Scientist: The starting design is an antibody Fv against a recombinase zinc beta ribbon domain-containing protein from Gordonia.

The target: MSVNATKCKTCGQPIRWWRSSVREGGWLCVDYSPDDAGTVKRVPTLDPATRKRVMYGRALTGTDLAAALADGELLFTLHSRTCHGKKAHSAEQ

The starting design: VH: EVKLVESGGGLVQPGGSLSLSCAASGFTFSDYTMTWVRQPPGKALEWLALIRDEVNEYTTEYSASVKGRFTISRDNSQSILYLQMNALRAEDSATYYCTRQSKSSTPLEYWGQGTTLTVSS VL: DIQMTQSPASLSVSVGETVTITCRATKNLIVRFAWYQQKQGRSPQLLVYAVSKLADGVPSRFSGSGSGTQFSLRINSLQSEDFGNYYCQHNGAKSRTFGGGTKLEIK

Folding the sequences together gives this model.
Amino acid sequence: MSVNATKCKTCGQPIRWWRSSVREGGWLCVDYSPDDAGTVKRVPTLDPATRKRVMYGRALTGTDLAAALADGELLFTLHSRTCHGKKAHSAEQ
Amino acid sequence: EVKLVESGGGLVQPGGSLSLSCAASGFTFSDYTMTWVRQPPGKALEWLALIRDEVNEYTTEYSASVKGRFTISRDNSQSILYLQMNALRAEDSATYYCTRQSKSSTPLEYWGQGTTLTVSS
Amino acid sequence: DIQMTQSPASLSVSVGETVTITCRATKNLIVRFAWYQQKQGRSPQLLVYAVSKLADGVPSRFSGSGSGTQFSLRINSLQSEDFGNYYCQHNGAKSRTFGGGTKLEIK
């Protein structure tokens, strides 16, 4: 394994953390790979204050989500919707 | 001009291994998801695996039929796509196609000429 | 996994006729649906994507339609160069499933 993906502490699945484009100071946790059930669009953004690339996410709903799906865009699932908590349910408790 | 040229097909015994390659040219290779599709003689197309582009950090997906036996990989410096095939079976006999996916969606826009694998005892 | 049931398996038709090929998915699809044409002895080529959008260079006698679980490819005024095999595909983010194919033979 050349690069270790961040993993959910609850279920062990690979995840990504992106800044929210709509909630200042907020974060979105998404599953690592795109999925047909995805609702979050990746928005790479140059932060003018730091001049560094920062990965933003935009959670889509309603007509914006419908349009993105109709365009065939690759979207990501919010991890909160897919986390099964398998480690929390294991006999290791 | 976009070009995809597969190679590495041949005759292999059951249980054997073989690596296919696909030389890509005419486009910025790392910007595109690449895919392997096979077609047994006289039969339908079957998708096998994909490896995503640089923006998606080259993540991979596999069909259930080959997961655990086949490994897709890419050399972005040489613009070569690979398919490592292990534990080969007679039903893996097919023509194997390298394909380039659309930039931000999923249709398979460009196809190589194919390379043929025969698995027989 | 999504399964694609394509029909008919084969057709024998005359030049100038209109042909419809259908494909049914086991799950609702939105836009991740494509058609491919494979002429005898050749590699497949993208024909239609996003249900109804024609790939570059595809003649307007081809059209795709459908929604939900049912999709169609129509060929109006069939030409001799249209013979070959046609495949539908669900081209999802994580998996891609082809239909079983339709062999179109020109009389």

How does it sit?

Colleague: Numbering each chain sequentially, heavy-chain CDR-H2 meets target R16, Y32, P34 and R42. Light-chain CDR-L1 rests against the target's helical L69 and A70 and forms a salt bridge with D36, while CDR-L3 follows the target loop from P34 to D36. All structures and outcomes here are computed and would need confirming by experiment.

Scientist: Heavy-chain T106→I / light-chain G92→R would impair recognition. True?

Colleague: True, predicted recognition falls sharply. The original residues graze target L74 and D36, respectively. The candidate cannot be placed reliably, so contacts cannot explain the loss.

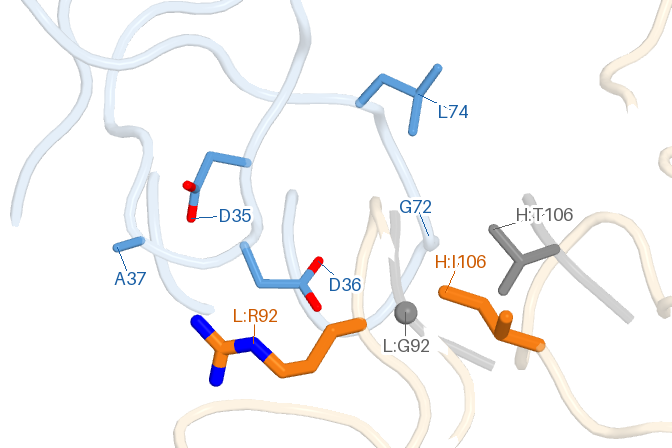
Light-chain G92→R / heavy-chain T106→I, old side chains gray and new orange, with target D36 and L74 in blue. Here and below, any dashes link polar atoms that lie close in one sampled model; the text goes by what most predictions agree on, which may be fewer bonds.

Scientist: Suppose heavy-chain S105→G / light-chain K94→N were introduced. What happens?

Colleague: Predicted binding hardly changes, so neither is kept. The glycine gains a backbone hydrogen bond to target A70, but the asparagine loses lysine's salt bridge to D35. The pose shifts, also breaking bonds to target R16 and Y32. Gains and losses may cancel.

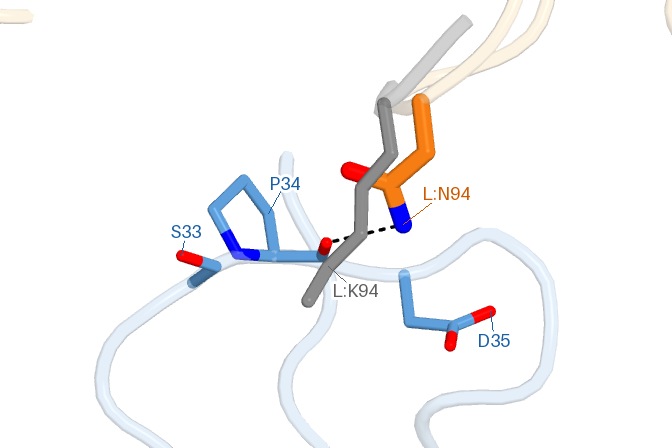
Light-chain K94→N beside target P34 and D35.

Scientist: What's the verdict on heavy-chain S105→F?

Colleague: Favorable: stronger predicted binding, making this the working design. In CDR-H3, serine only brushes target G72, whereas phenylalanine lies against D71 and G72. Glycine leaves backbone exposed, which plausibly suits a flat ring. The gain comes despite light-chain K94 losing its salt bridge.

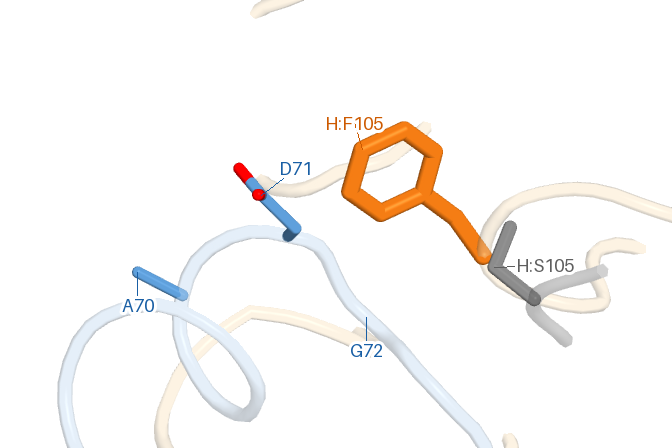
Heavy-chain S105→F beside target D71 and G72.

Scientist: Light-chain V51→I would impair recognition. True?

Colleague: Not true; modelled recognition stays steady, and valine remains. Neither side chain at this CDR-L2 position makes lasting contact with the target, so the extra carbon probably has little to offer.

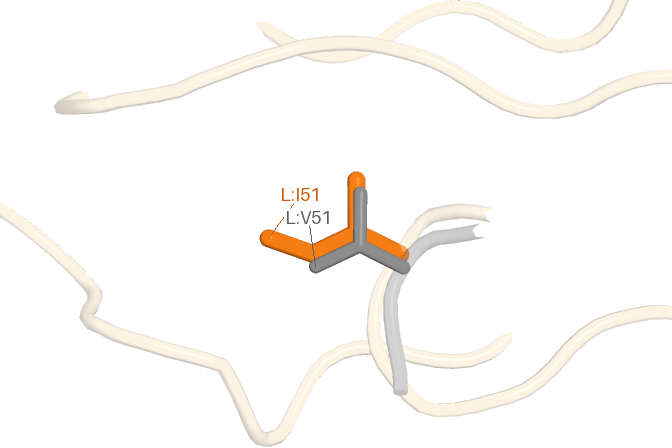
Light-chain V51→I, with no target residue near enough to draw.

Scientist: Suppose the light chain took A93→Y / K94→T?

Colleague: Binding is expected to weaken, so both are dropped. Tyrosine keeps alanine's contacts and adds target E73, L74 and L75, while position 94 trades target D35 for P34. But the pose shifts, and heavy-chain E57 and T59 let go of target Y32. Extra contact in one loop may cost another its fit.

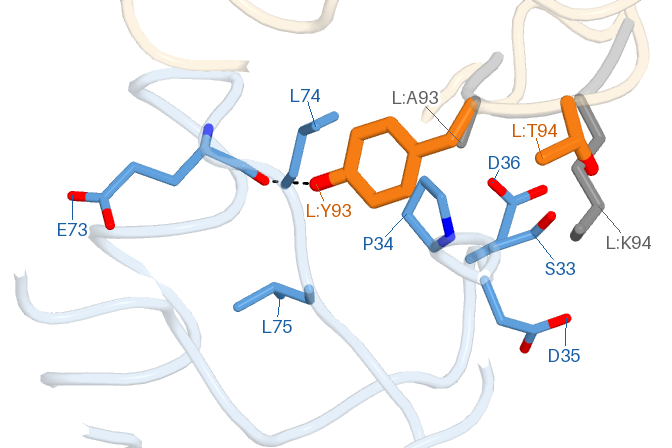
Light-chain A93→Y / K94→T among target P34, D35, D36 and E73.

Scientist: What's the verdict on heavy-chain R52→W / light-chain V31→Y?

Colleague: Unfavorable: much weaker predicted binding. Tryptophan keeps target P34 and adds L74; tyrosine keeps A70 and adds L69. Heavy-chain V55 loses its packing against target R42, but the contacts don't explain so large a drop.

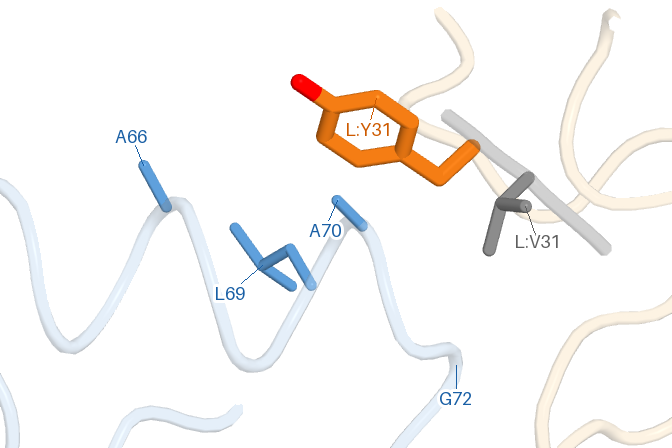
Light-chain V31→Y beside target L69 and A70.

Scientist: Light-chain I30→F / V31→I / R32→S would impair recognition. True?

Colleague: True, and severely, in the prediction. No dependable pose emerges. The original isoleucine and valine touch the target helix, while arginine pairs with target D36 and bonds to the G72 and E73 backbone. Serine lacks that charge and reach, though any of the three replacements could contribute.

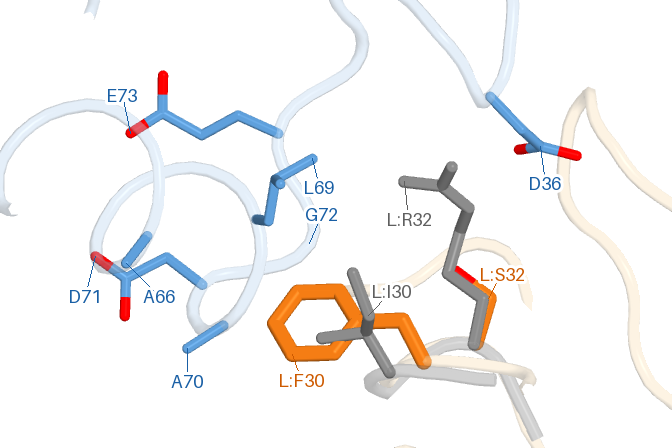
Light-chain R32→S / I30→F overlaid on the earlier pose, near target D36, L69 and G72.

Scientist: Suppose heavy-chain E57→D / T106→Q were introduced?

Colleague: Predicted binding improves, and both join the working design. The shorter aspartate keeps the salt bridge to target R16 but loses the hydrogen bond to Y32. Glutamine only skims target L74, where threonine now packs. These contacts don't account for the gain.

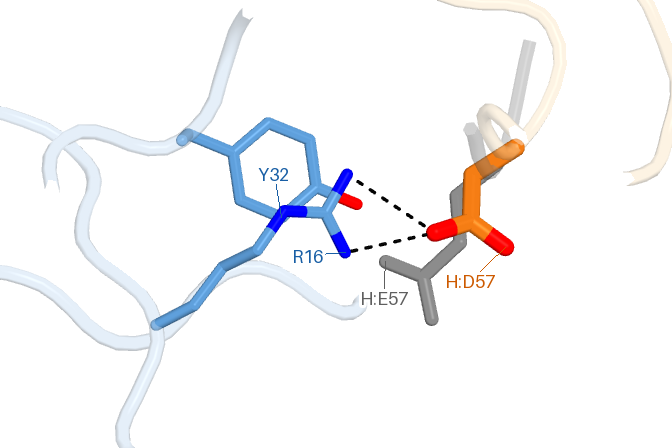
Heavy-chain E57→D beside target R16 and Y32.

Scientist: And the verdict on heavy-chain V55→I / light-chain F33→V?

Colleague: Favorable: stronger computed binding, so both carry forward. Heavy-chain 55 trades a backbone hydrogen bond to target R42 for packing against R42 and M55, whose long side chains may suit a larger hydrophobic partner. Heavy-chain D57 also engages target Y32. Light-chain 33 has no lasting target contact either way, but could act indirectly.

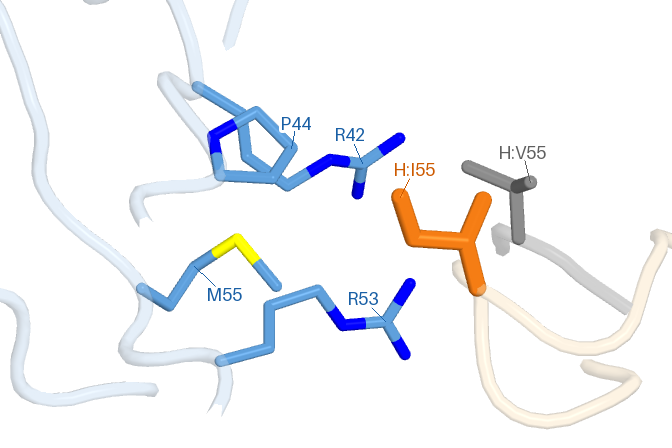
Heavy-chain V55→I beside target R42 and M55.

Scientist: Light-chain G92→Y would impair recognition. True?

Colleague: True, a large loss is predicted. Tyrosine presses against target D36, which glycine merely grazes, and neighboring light-chain A93 loses its packing there. This part of CDR-L3 may need glycine's small size or backbone freedom.

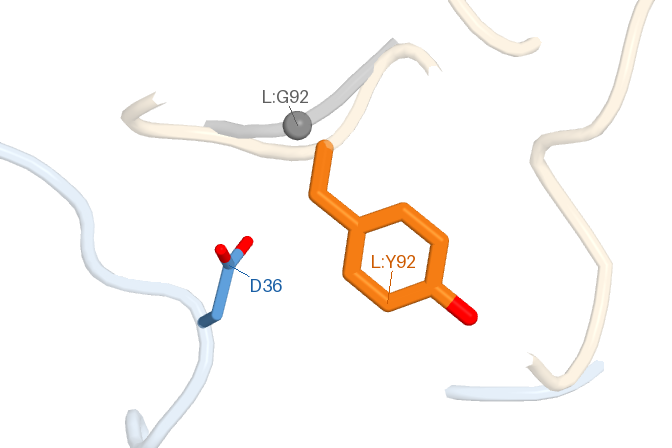
Light-chain G92→Y beside target D36.

Scientist: What would happen with heavy-chain R52→K / D57→E?

Colleague: Predicted binding weakens greatly, with no trustworthy pose. In the working design, the arginine lies on target P34 and the aspartate holds R16 and Y32. Both replacements preserve charge, suggesting that shape or hydrogen-bond geometry matters at one or both positions.

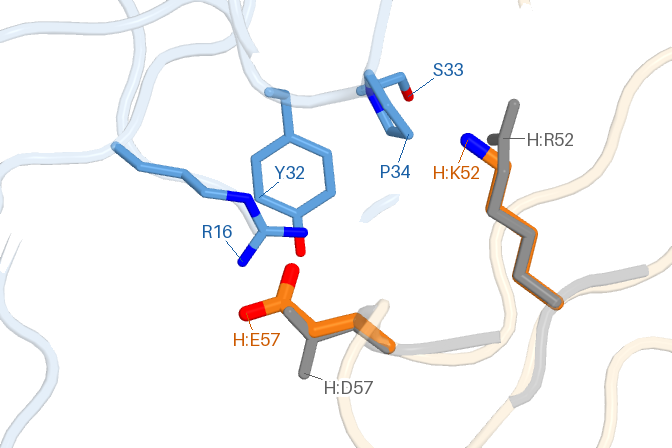
Heavy-chain D57→E / R52→K overlaid on the earlier pose, near target R16, Y32 and P34.

Scientist: What's the verdict on heavy-chain I55→V / light-chain G92→Q?

Colleague: Unfavorable: far weaker modelled binding, and the placement is uncertain. The candidate shortens the side chain touching target R42 and M55 and replaces the glycine beside D36. That fits a need for glycine, without isolating it.

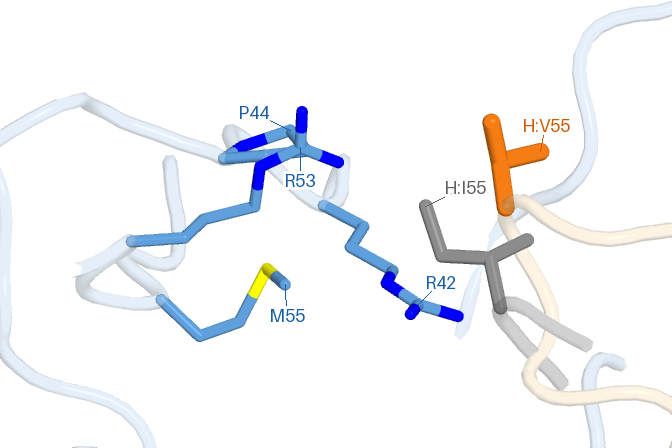
Heavy-chain I55→V near target R42, P44 and M55.

Scientist: Heavy-chain I55→V / light-chain V31→Y would impair recognition. True?

Colleague: True, predicted recognition declines. Valine gives up packing against target R42 and M55 for a backbone hydrogen bond to R42. Tyrosine reaches target L69, but light-chain I30 loses that contact and light-chain R32 loses its salt bridge. The ring may crowd CDR-L1.

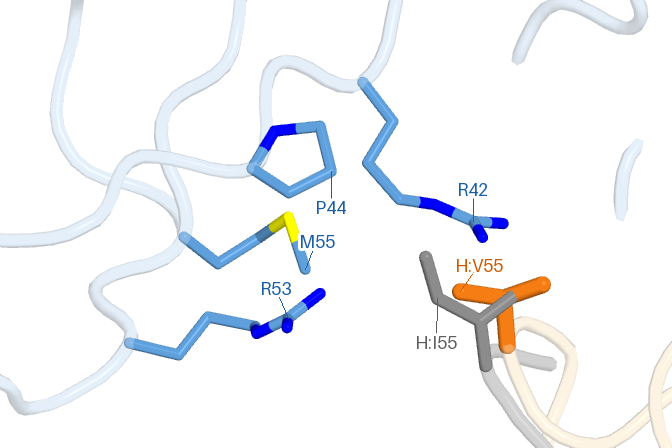
Heavy-chain I55→V facing target R42, R53 and M55.

Scientist: Suppose the heavy chain took R52→Q / I55→N?

Colleague: Binding is expected to fall steeply, and no reliable pose shows why. Glutamine removes the charge beside target P34, and asparagine puts a polar amide where isoleucine meets target R42 and M55. Either could be costly.

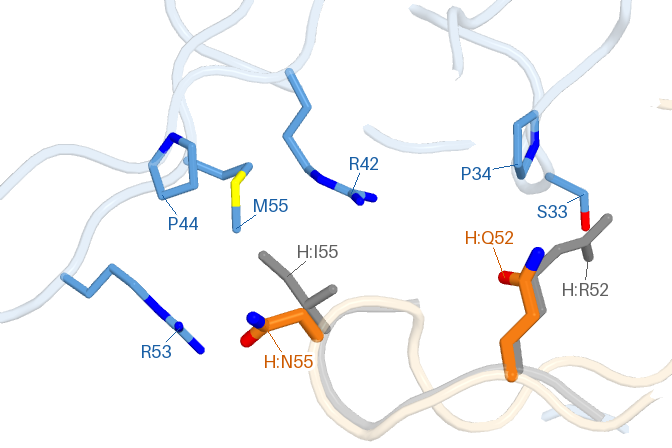
Heavy-chain I55→N / R52→Q overlaid on the earlier pose, near target P34, R42 and M55.

Scientist: Your verdict on heavy-chain N56→W / heavy-chain F105→N / light-chain K94→N?

Colleague: Unfavorable: weaker predicted binding. Tryptophan swaps a hydrogen bond to target R42 for packing against R42, L74 and F76. Heavy-chain 105 exchanges ring packing for a backbone bond to target D71. The pose shifts and the salt bridges to target D35 and R16 disappear, perhaps outweighing the new contacts.

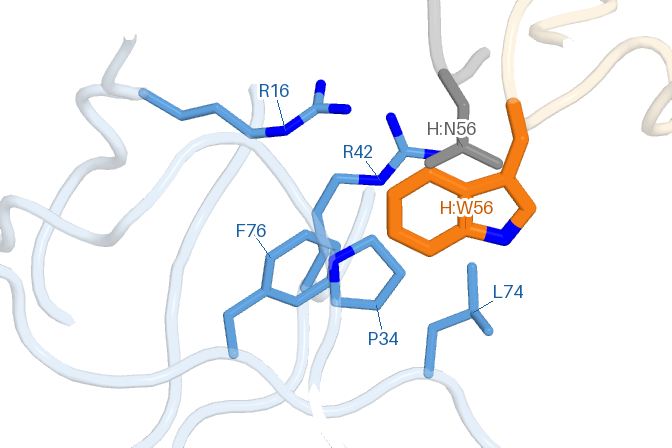
Heavy-chain N56→W among target R42, L74 and F76.

Scientist: Heavy-chain R52→G / I55→L / D57→N would impair recognition. True?

Colleague: True, the computed loss is large. Glycine loses target P34, and neutral asparagine loses Y32 and the R16 salt bridge. In the shifted pose, leucine touches target R42, P44 and R53 but misses M55. CDR-H2 appears to lose much of its anchoring.

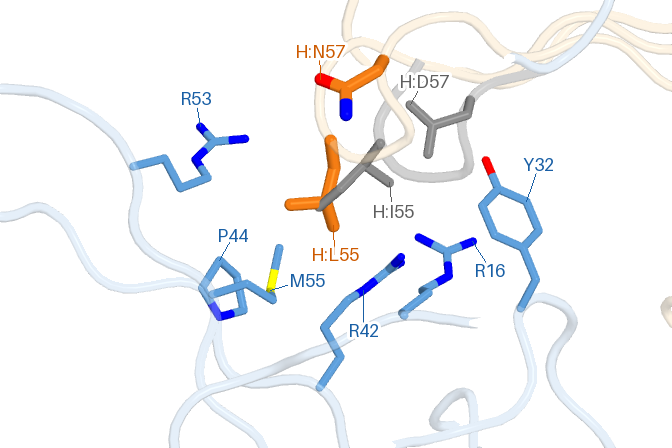
Heavy-chain I55→L / D57→N near target R16, Y32 and R42.

Scientist: Suppose heavy-chain E54→D / T59→S / F105→Y were introduced?

Colleague: Predicted binding improves, and all three are kept. Aspartate gives up a faint contact with target R53, serine still meets Y32, and tyrosine preserves the ring against D71 and G72. Heavy-chain R52 gains a hydrogen bond to target S33, while heavy-chain D57 releases target Y32. No single replacement can take the credit.

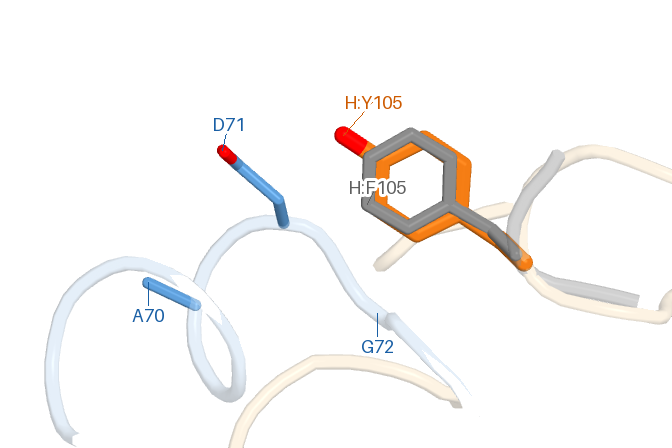
Heavy-chain F105→Y beside target D71 and G72.

Scientist: Which design comes out best overall?

Colleague: That one, with a confidently modelled interface and far better predicted binding than the start. It carries heavy-chain E54→D / V55→I / E57→D / T59→S / S105→Y / T106→Q and light-chain F33→V.

Its sequence: VH: EVKLVESGGGLVQPGGSLSLSCAASGFTFSDYTMTWVRQPPGKALEWLALIRDDINDYSTEYSASVKGRFTISRDNSQSILYLQMNALRAEDSATYYCTRQSKSYQPLEYWGQGTTLTVSS VL: DIQMTQSPASLSVSVGETVTITCRATKNLIVRVAWYQQKQGRSPQLLVYAVSKLADGVPSRFSGSGSGTQFSLRINSLQSEDFGNYYCQHNGAKSRTFGGGTKLEIK

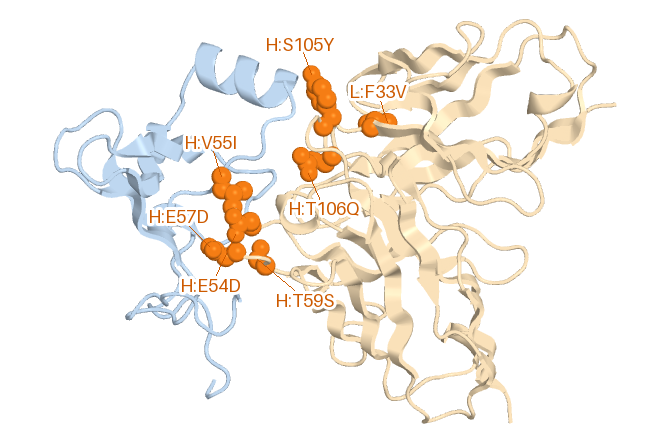
The whole final complex, target pale blue and binder pale orange, with side chains that differ from the start as orange spheres.

Scientist: So what does this target want from a binder?

Colleague: On the heavy chain, the predictions favor arginine at 52 against target S33 and P34, isoleucine at 55 against R42 and M55, asparagine at 56 bonding to R42, and a short acid at 57 facing R16. Heavy-chain S59 and Q106 rest against target Y32 and L74. An aromatic ring at heavy-chain 105, over target D71 and G72, is the only gain traced to a single replacement.

On the light chain, they favor modest hydrophobic side chains at 30 and 31 against the target helix, positive charges at 32 and 94 for target D36 and D35, glycine at 92, and alanine at 93.

They disfavor bulk at light-chain 92. Candidates that replace heavy-chain R52 or put tyrosine at light-chain 31 also fare poorly, though always alongside other changes. Be wary of large rings that add contacts while dislodging existing ones.